A helical minibinder against UPF0102 protein CVU05_05575

The surface covered by the binder spans a strand edge, a neighboring acidic helix and the C-terminal tail of UPF0102 protein CVU05_05575, from Bacteroidota. The 93-residue binder meets it mainly through its third helix. All structures here are modeled, and the binding effects estimated from them have not been tested by experiment.

Target sequence: MNRNKITGDNGENMAIDYLKNKGYEIRFSNWRTGHLEVDIIAEKDGILCFIEVKTRHSDDGIYEEDVLSDQKKERLIEAAEIFIDEKNIKNEIRFDLIFIILQNRIQKIRHIEDAFTHDIL

Starting binder: EDEFRDEIDKLMKKITKLFKKIEKLLKKLDDEGKELREEAKELKKKFKKIEKAAKKSDSSSPIDKKTIHKKLKKIKRELQRIFLKARHRARKR

The predicted pose of the binder on its target:
Amino acid sequence: MNRNKITGDNGENMAIDYLKNKGYEIRFSNWRTGHLEVDIIAEKDGILCFIEVKTRHSDDGIYEEDVLSDQKKERLIEAAEIFIDEKNIKNEIRFDLIFIILQNRIQKIRHIEDAFTHDIL
Amino acid sequence: EDEFRDEIDKLMKKITKLFKKIEKLLKKLDDEGKELREEAKELKKKFKKIEKAAKKSDSSSPIDKKTIHKKLKKIKRELQRIFLKARHRARKR
Repeated sequence: MNRNKITGDNGENMAIDYLKNKGYEIRFSNWRTGHLEVDIIAEKDGILCFIEVKTRHSDDGIYEEDVLSDQKKERLIEAAEIFIDEKNIKNEIRFDLIFIILQNRIQKIRHIEDAFTHDIL
Repeated sequence: EDEFRDEIDKLMKKITKLFKKIEKLLKKLDDEGKELREEAKELKKKFKKIEKAAKKSDSSSPIDKKTIHKKLKKIKRELQRIFLKARHRARKR
């Protein structure tokens, strides 16, 4: 019992392990500035990635239910603005999505690199 | 193959729009935007070279579309940092 919800194995931990195995350096997890939050900030090959993690228990309908709204994209972009200024970042910037799919005994990870670009229209 | 060509065209259009928006934003910053304007200017020179290579037809040396695609994605990622930094500075005013 120690217990289904105490495993500590949430989608973000799985995403972090995946990223490390792919050669990413994890700079921050759950980075916050004011009311804004970034799930994972990681770096590989000089590219600094701002990553949103979404966990699902089914693989069906993933594209419709898991698409970030424009409002959620803007919040992530705003958080990145603050991070870039505060840390005086000189890196190339990328926004990624990681989907963690937990279906019965199968764990799938979909990493969508460059999932969106900021919209300034 | 054809997928790379379509992606290259879309990416060049996206980057062109981004440069226009960045230049407008940097114009508002005056002296505060000087460093970012120089970065954007240098990046635009790189983009124009890549754009010319991507539009070259067929006669001399073949253009590796995969390489062009990678270079354009890099330009976009660099431009994204400049834009975000400029937008942040404009909002702090």

Each step mutates the current lead, initially the starting binder, and is compared with it. Residues belong to the binder unless assigned to the target.

Step 1, p.Arg77Met+p.Leu84Glu, underperforms badly in silico, and no reliable complex emerges. In the lead, Arg77 lies along the target's strand and forms a salt bridge with its Glu92, while Leu84 rests on target Glu81, Ile84 and Phe95. Losing that bridge and pushing a carboxylate into a partly greasy, acidic site could both contribute.

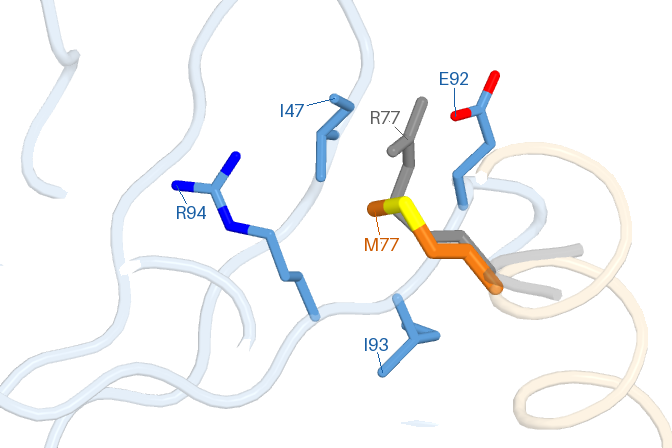
The p.Arg77Met variant overlaid on the lead's pose near target Ile47, Glu92, Ile93 and Arg94, with the old side chain gray, the new one orange and target residues blue. In every panel, a dashed line is a polar contact in that particular model; the text goes by what most predictions agree on, which may be fewer bonds.

Step 2, p.Arg77Tyr+p.Gln80Leu, outperforms the start in silico and becomes the current lead. Tyr77 gives up the salt bridge but keeps the strand packing and the backbone hydrogen bond to target Ile93, and also reaches target Asp114. Leu80 replaces glutamine's hydrogen bonds with nonpolar contact on target Ile93, Phe95 and Ile120. Hydrophobic burial plausibly helps, though the two contributions cannot be separated.

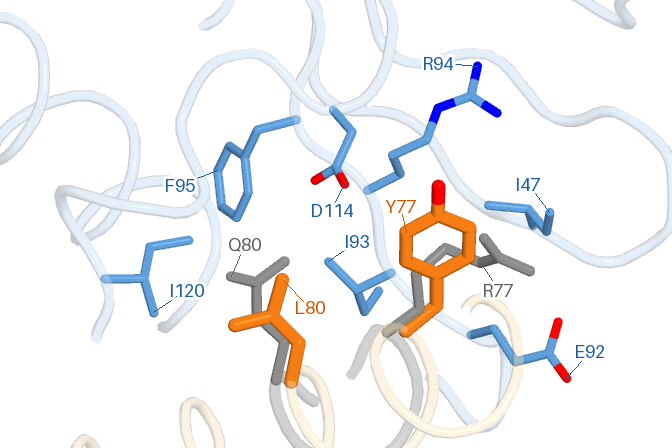
View of p.Arg77Tyr+p.Gln80Leu with target Ile47, Ile93, Phe95, Asp114 and Ile120.

Step 3, p.Lys85Gln+p.His88Gly, matches the lead in silico and is not kept. Gln85 still touches target Ile84 and removes a positive charge near target Lys90. Gly88 surrenders histidine's hydrogen bond to target Asp85 and most of its packing. Either these changes offset each other or neither matters much.

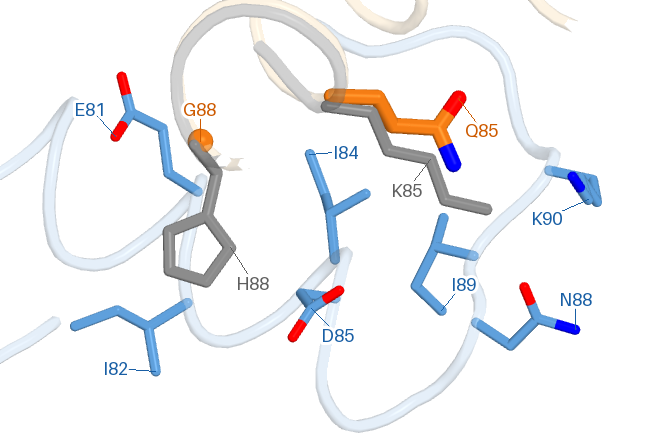
The p.Lys85Gln+p.His88Gly sites beside target Glu81, Ile82, Ile84, Asp85 and Lys90.

With p.Tyr77Trp+p.Glu78Asp+p.Lys85Asn+p.Arg87Tyr, step 4 underperforms heavily in silico and has no dependable docking. Tryptophan may be too bulky for tyrosine's place on the strand, and Tyr87 cannot replace arginine's salt bridges to target Glu74 and Glu81. Aspartate and asparagine also favor helices less than the residues they replace. No single cause stands out.

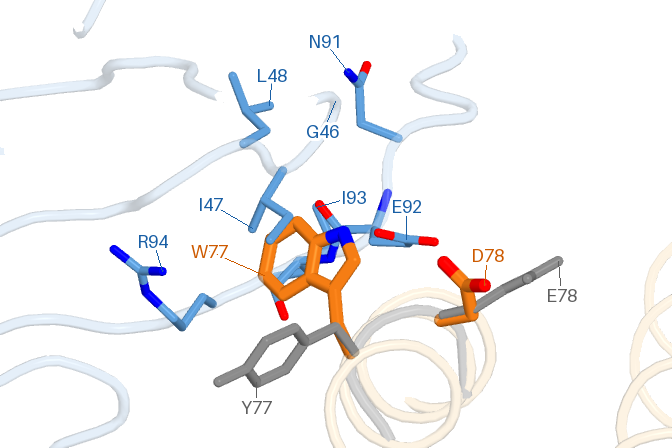
Mutations p.Tyr77Trp+p.Glu78Asp overlaid on the lead's pose near target Ile47, Glu92, Ile93 and Arg94.

In step 5, p.Arg81Tyr+p.His88Lys underperforms by a wide margin in silico. Arg81 hydrogen-bonds to the backbone of target Lys90 and Asn91, whereas Tyr81 bonds to target Ile89 instead and packs more broadly. Lys88 keeps histidine's packing but loses the bond to target Asp85. Since step 3 tolerates losing that bond, suspicion falls on position 81.

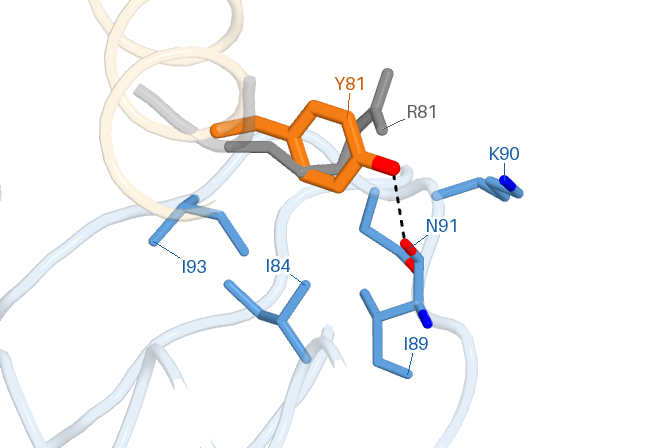
View of p.Arg81Tyr with target Ile84, Ile89, Lys90, Asn91 and Ile93.

The pair p.Phe83Asp+p.Arg87His, step 6, strongly underperforms in silico. Phe83 covers target Ile120, but aspartate only grazes target His118. His87 also turns to that histidine, abandoning the salt bridges to target Glu74 and Glu81. The likely cost is nonpolar contact and charge pairing lost together.

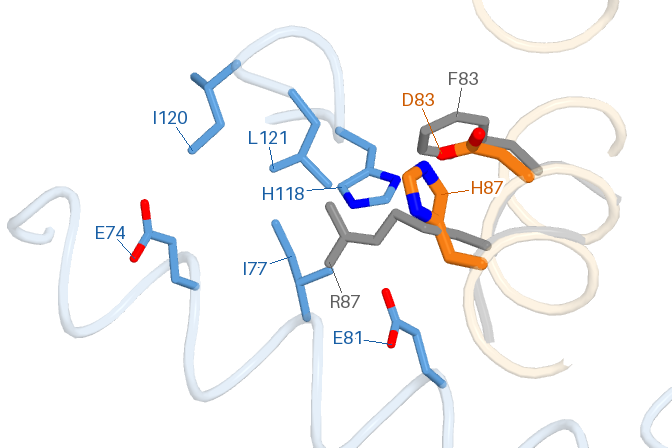
The p.Phe83Asp+p.Arg87His sites near target Glu74, Glu81, His118 and Ile120.

Step 7, p.Glu39Asp+p.Tyr77Met, underperforms in silico. In the second helix, Asp39 loses a marginal contact with target Lys90. Met77 preserves the strand contacts but falls short of target Asp114, suggesting that tyrosine's broad ring fits better. Because methionine still docks here, Glu84 becomes the likelier culprit in step 1.

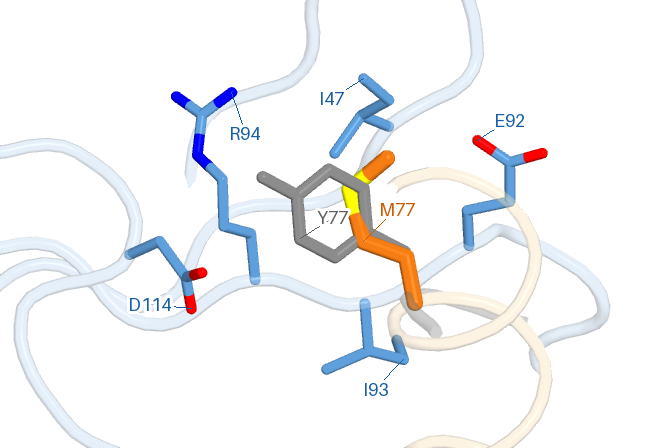
View of p.Tyr77Met against target Ile47, Glu92, Ile93, Arg94 and Asp114.

At the binder's C-terminus, p.Arg91Phe+p.Lys92Tyr in step 8 underperforms in silico. Arg91 pairs with target Glu74 and Glu81, and Lys92 brushes target Asp85. Neither aromatic replacement finds a lasting contact, as might be expected beside a row of exposed carboxylates.

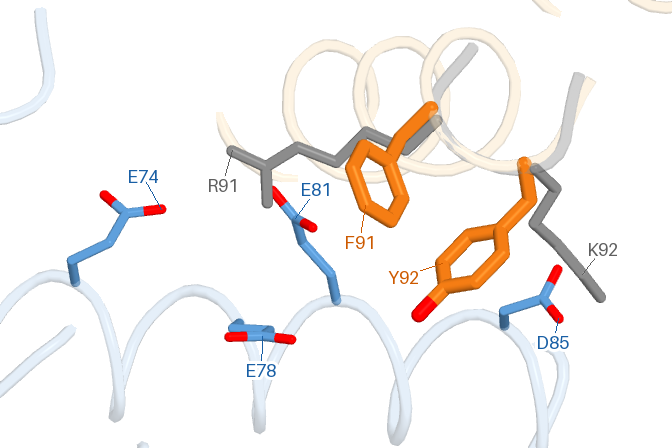
The p.Arg91Phe+p.Lys92Tyr sites with target Glu74, Glu78, Glu81 and Asp85.

Step 9 brings p.Lys76His+p.Leu80Asn, which underperforms in silico. His76 loses lysine's salt bridge to target Asp114. Asn80 hydrogen-bonds to target Ile93 and His118, much as the original glutamine does, but leaves target Phe95 and Ile120. The new bonds apparently do not repay the lost burial and ion pair.

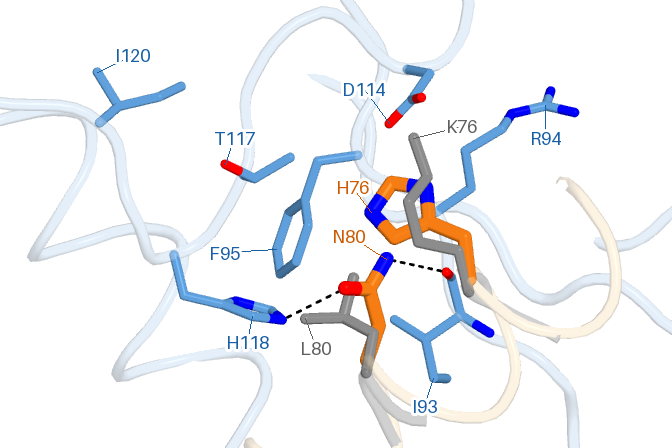
View of p.Lys76His+p.Leu80Asn with target Ile93, Phe95, Asp114, His118 and Ile120.

For p.Arg81Phe+p.Arg91Tyr, step 10, the result is severe underperformance in silico. The binder docks differently, with Phe81 on target Ile77 and Leu121, and Tyr91 on target Lys90 and Glu92. The arginines' backbone bonds and salt bridges, both now gone, probably help set the orientation.

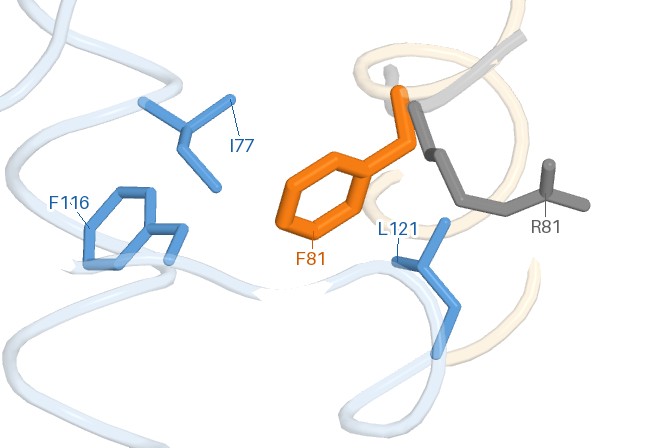
The p.Arg81Phe site near target Ile77, Phe116 and Leu121, with the earlier binder overlaid on the variant's pose.

Step 11, p.Lys74Arg+p.Arg89Lys, outperforms in silico and takes over as the current lead. Arg74 retains lysine's salt bridge to target Glu92 and hydrogen bond to the backbone of target Asp45, and adds packing on target Ile47. Position 89 has no stable contact either way, so the larger, flat guanidinium at 74 is the likelier source of the gain.

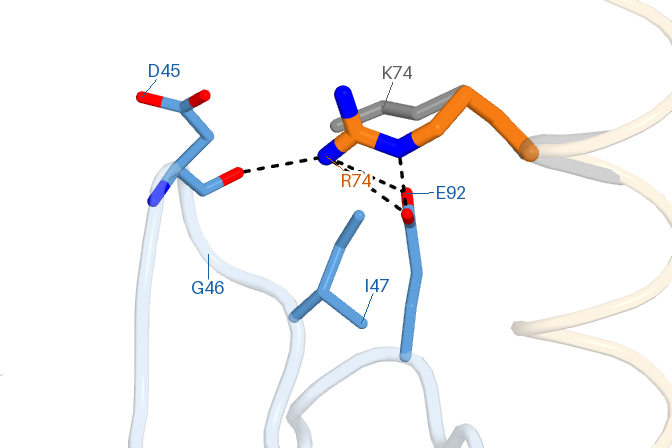
View of p.Lys74Arg with target Asp45, Gly46, Ile47 and Glu92.

The combination p.Asp30Glu+p.Glu78Tyr in step 12 runs level with the lead in silico and is set aside. Loop residue 30 stays clear of the target. Tyr78 replaces a negative charge near target Glu92 with packing against it, an attractive exchange that brings no evident benefit here.

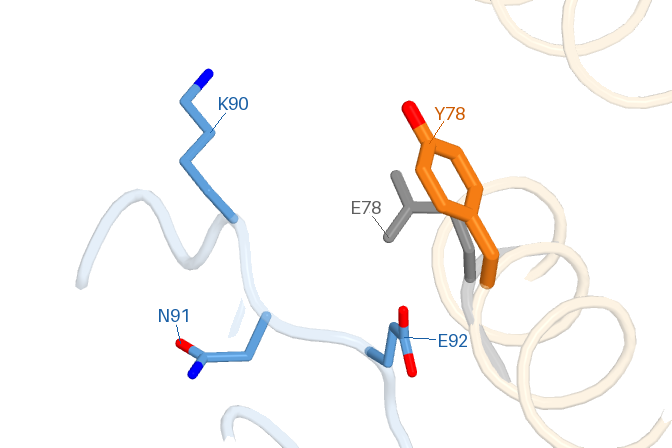
The p.Glu78Tyr site beside target Lys90, Asn91 and Glu92.

Step 13, p.Leu18Ile+p.Lys21Leu+p.Glu35Lys+p.Arg74Tyr, underperforms in silico. Ile18 and Leu21, in the first helix, both touch target Leu121, while Lys35 loses a faint contact with target Lys90. Tyr74 still rests on target Glu92 but forfeits the salt bridge and the contacts with target Asp45 and Ile47, plausibly the main loss.

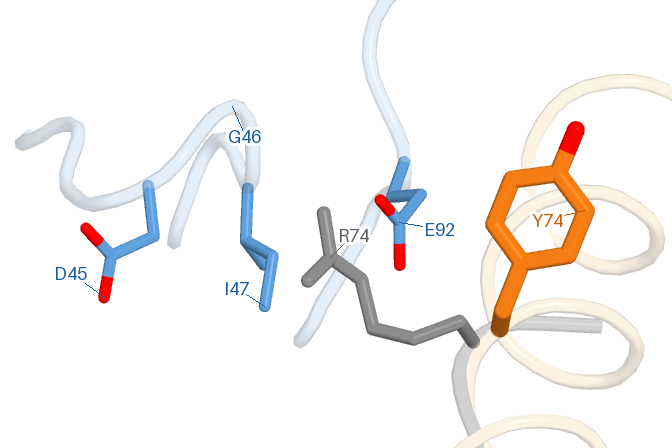
View of p.Arg74Tyr with target Asp45, Gly46, Ile47 and Glu92.

With p.Lys46Glu+p.Arg91Lys, step 14 ties in silico, and the lead stands. Position 46 lies outside the interface. Lys91 keeps the salt bridge to target Glu81 but not the one to target Glu74. Read alongside step 8, this suggests that positive charge matters more here than the second bridge.

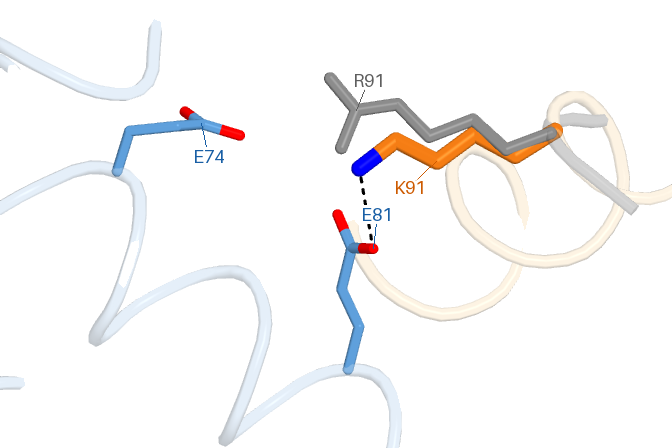
The p.Arg91Lys site with target Glu74 and Glu81.

In step 15, p.Arg74Asp+p.Tyr77Met+p.Leu80Arg+p.Arg87Phe underperforms sharply in silico, leaving the binder's placement uncertain. On the lead's geometry, Asp74 would face target Glu92, Met77 would remove the ring from the strand, Arg80 would bring charge to target Ile93 and Phe95, and Phe87 would lose its acidic partners. Any of these could contribute.

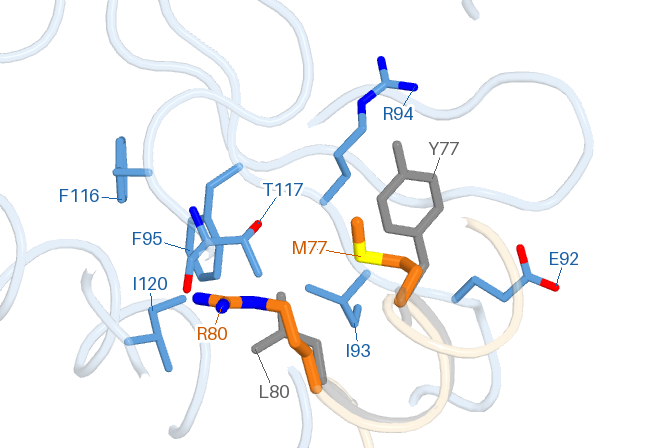
Mutations p.Tyr77Met+p.Leu80Arg overlaid on the lead's pose near target Glu92, Ile93, Phe95 and Ile120.

Step 16, p.Glu78Tyr+p.Phe83Leu+p.Lys85Ala+p.His88Ile, outperforms in silico and is adopted. Tyr78 again packs on target Glu92, and Leu83 contacts target Leu121 rather than Ile120. Ala85 removes the charge near target Lys90, and Ile88 takes over histidine's packing on target Glu81, Ile82 and Asp85. Arg81 packs more widely, while both bridges to target Glu74 disappear. Less repulsion and more nonpolar contact may explain the gain, but no mutation is isolated.

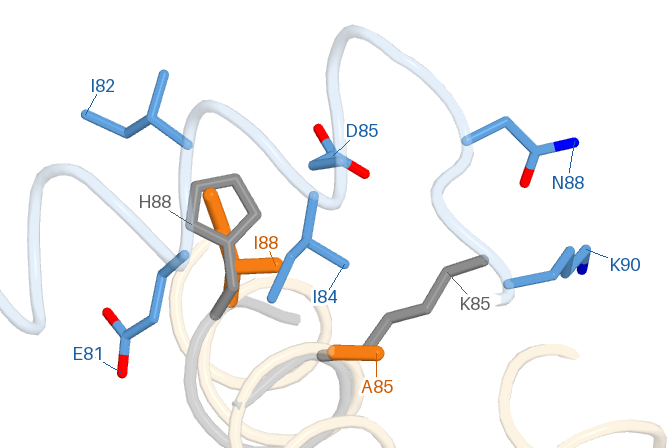
View of p.Lys85Ala+p.His88Ile with target Glu81, Ile82, Ile84, Asp85 and Lys90.

This design, carrying the mutations of steps 2, 11 and 16, is the best overall. It far outperforms the start in silico, and its interface is predicted with confidence.

Final binder: EDEFRDEIDKLMKKITKLFKKIEKLLKKLDDEGKELREEAKELKKKFKKIEKAAKKSDSSSPIDKKTIHKKLKRIKYYLLRILLAARIKARKR

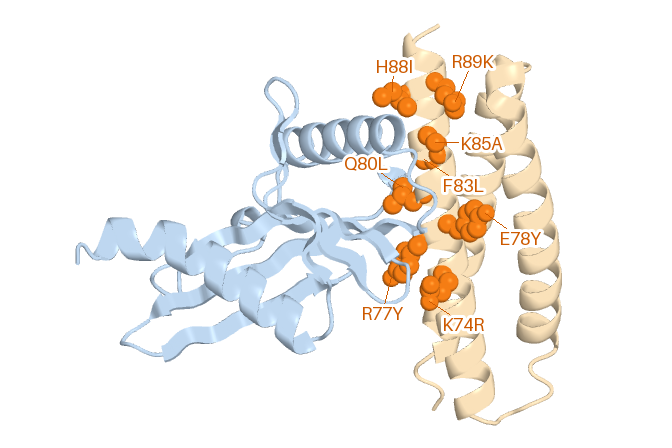
The whole final complex, with the target pale blue, the binder pale orange and side chains that differ from the start as orange spheres.

The predictions favor a helix with a nonpolar center and basic flanks. Tyr77 spreads across the target's strand and keeps a backbone bond to its Ile93, while leucines at 80 and 84 cover target Ile93 and Phe95. Arginine suits position 81, where it bonds to the target's loop backbone, and position 74, where it meets target Asp45, Ile47 and Glu92. Lys76 pairs with target Asp114, and basic residues at 87, 91 and 92 with target Glu81 and Asp85. Nonpolar side chains at 83 and 88, with uncharged ones at 78 and 85, suit the rim, although they gain only as a group.

The models argue against polar or charged residues at 80 and 84, acids at 74 or 83, methionine or tryptophan at 77, and aromatic replacements for the interface arginines. Every step changes several residues at once, so these preferences remain inferences.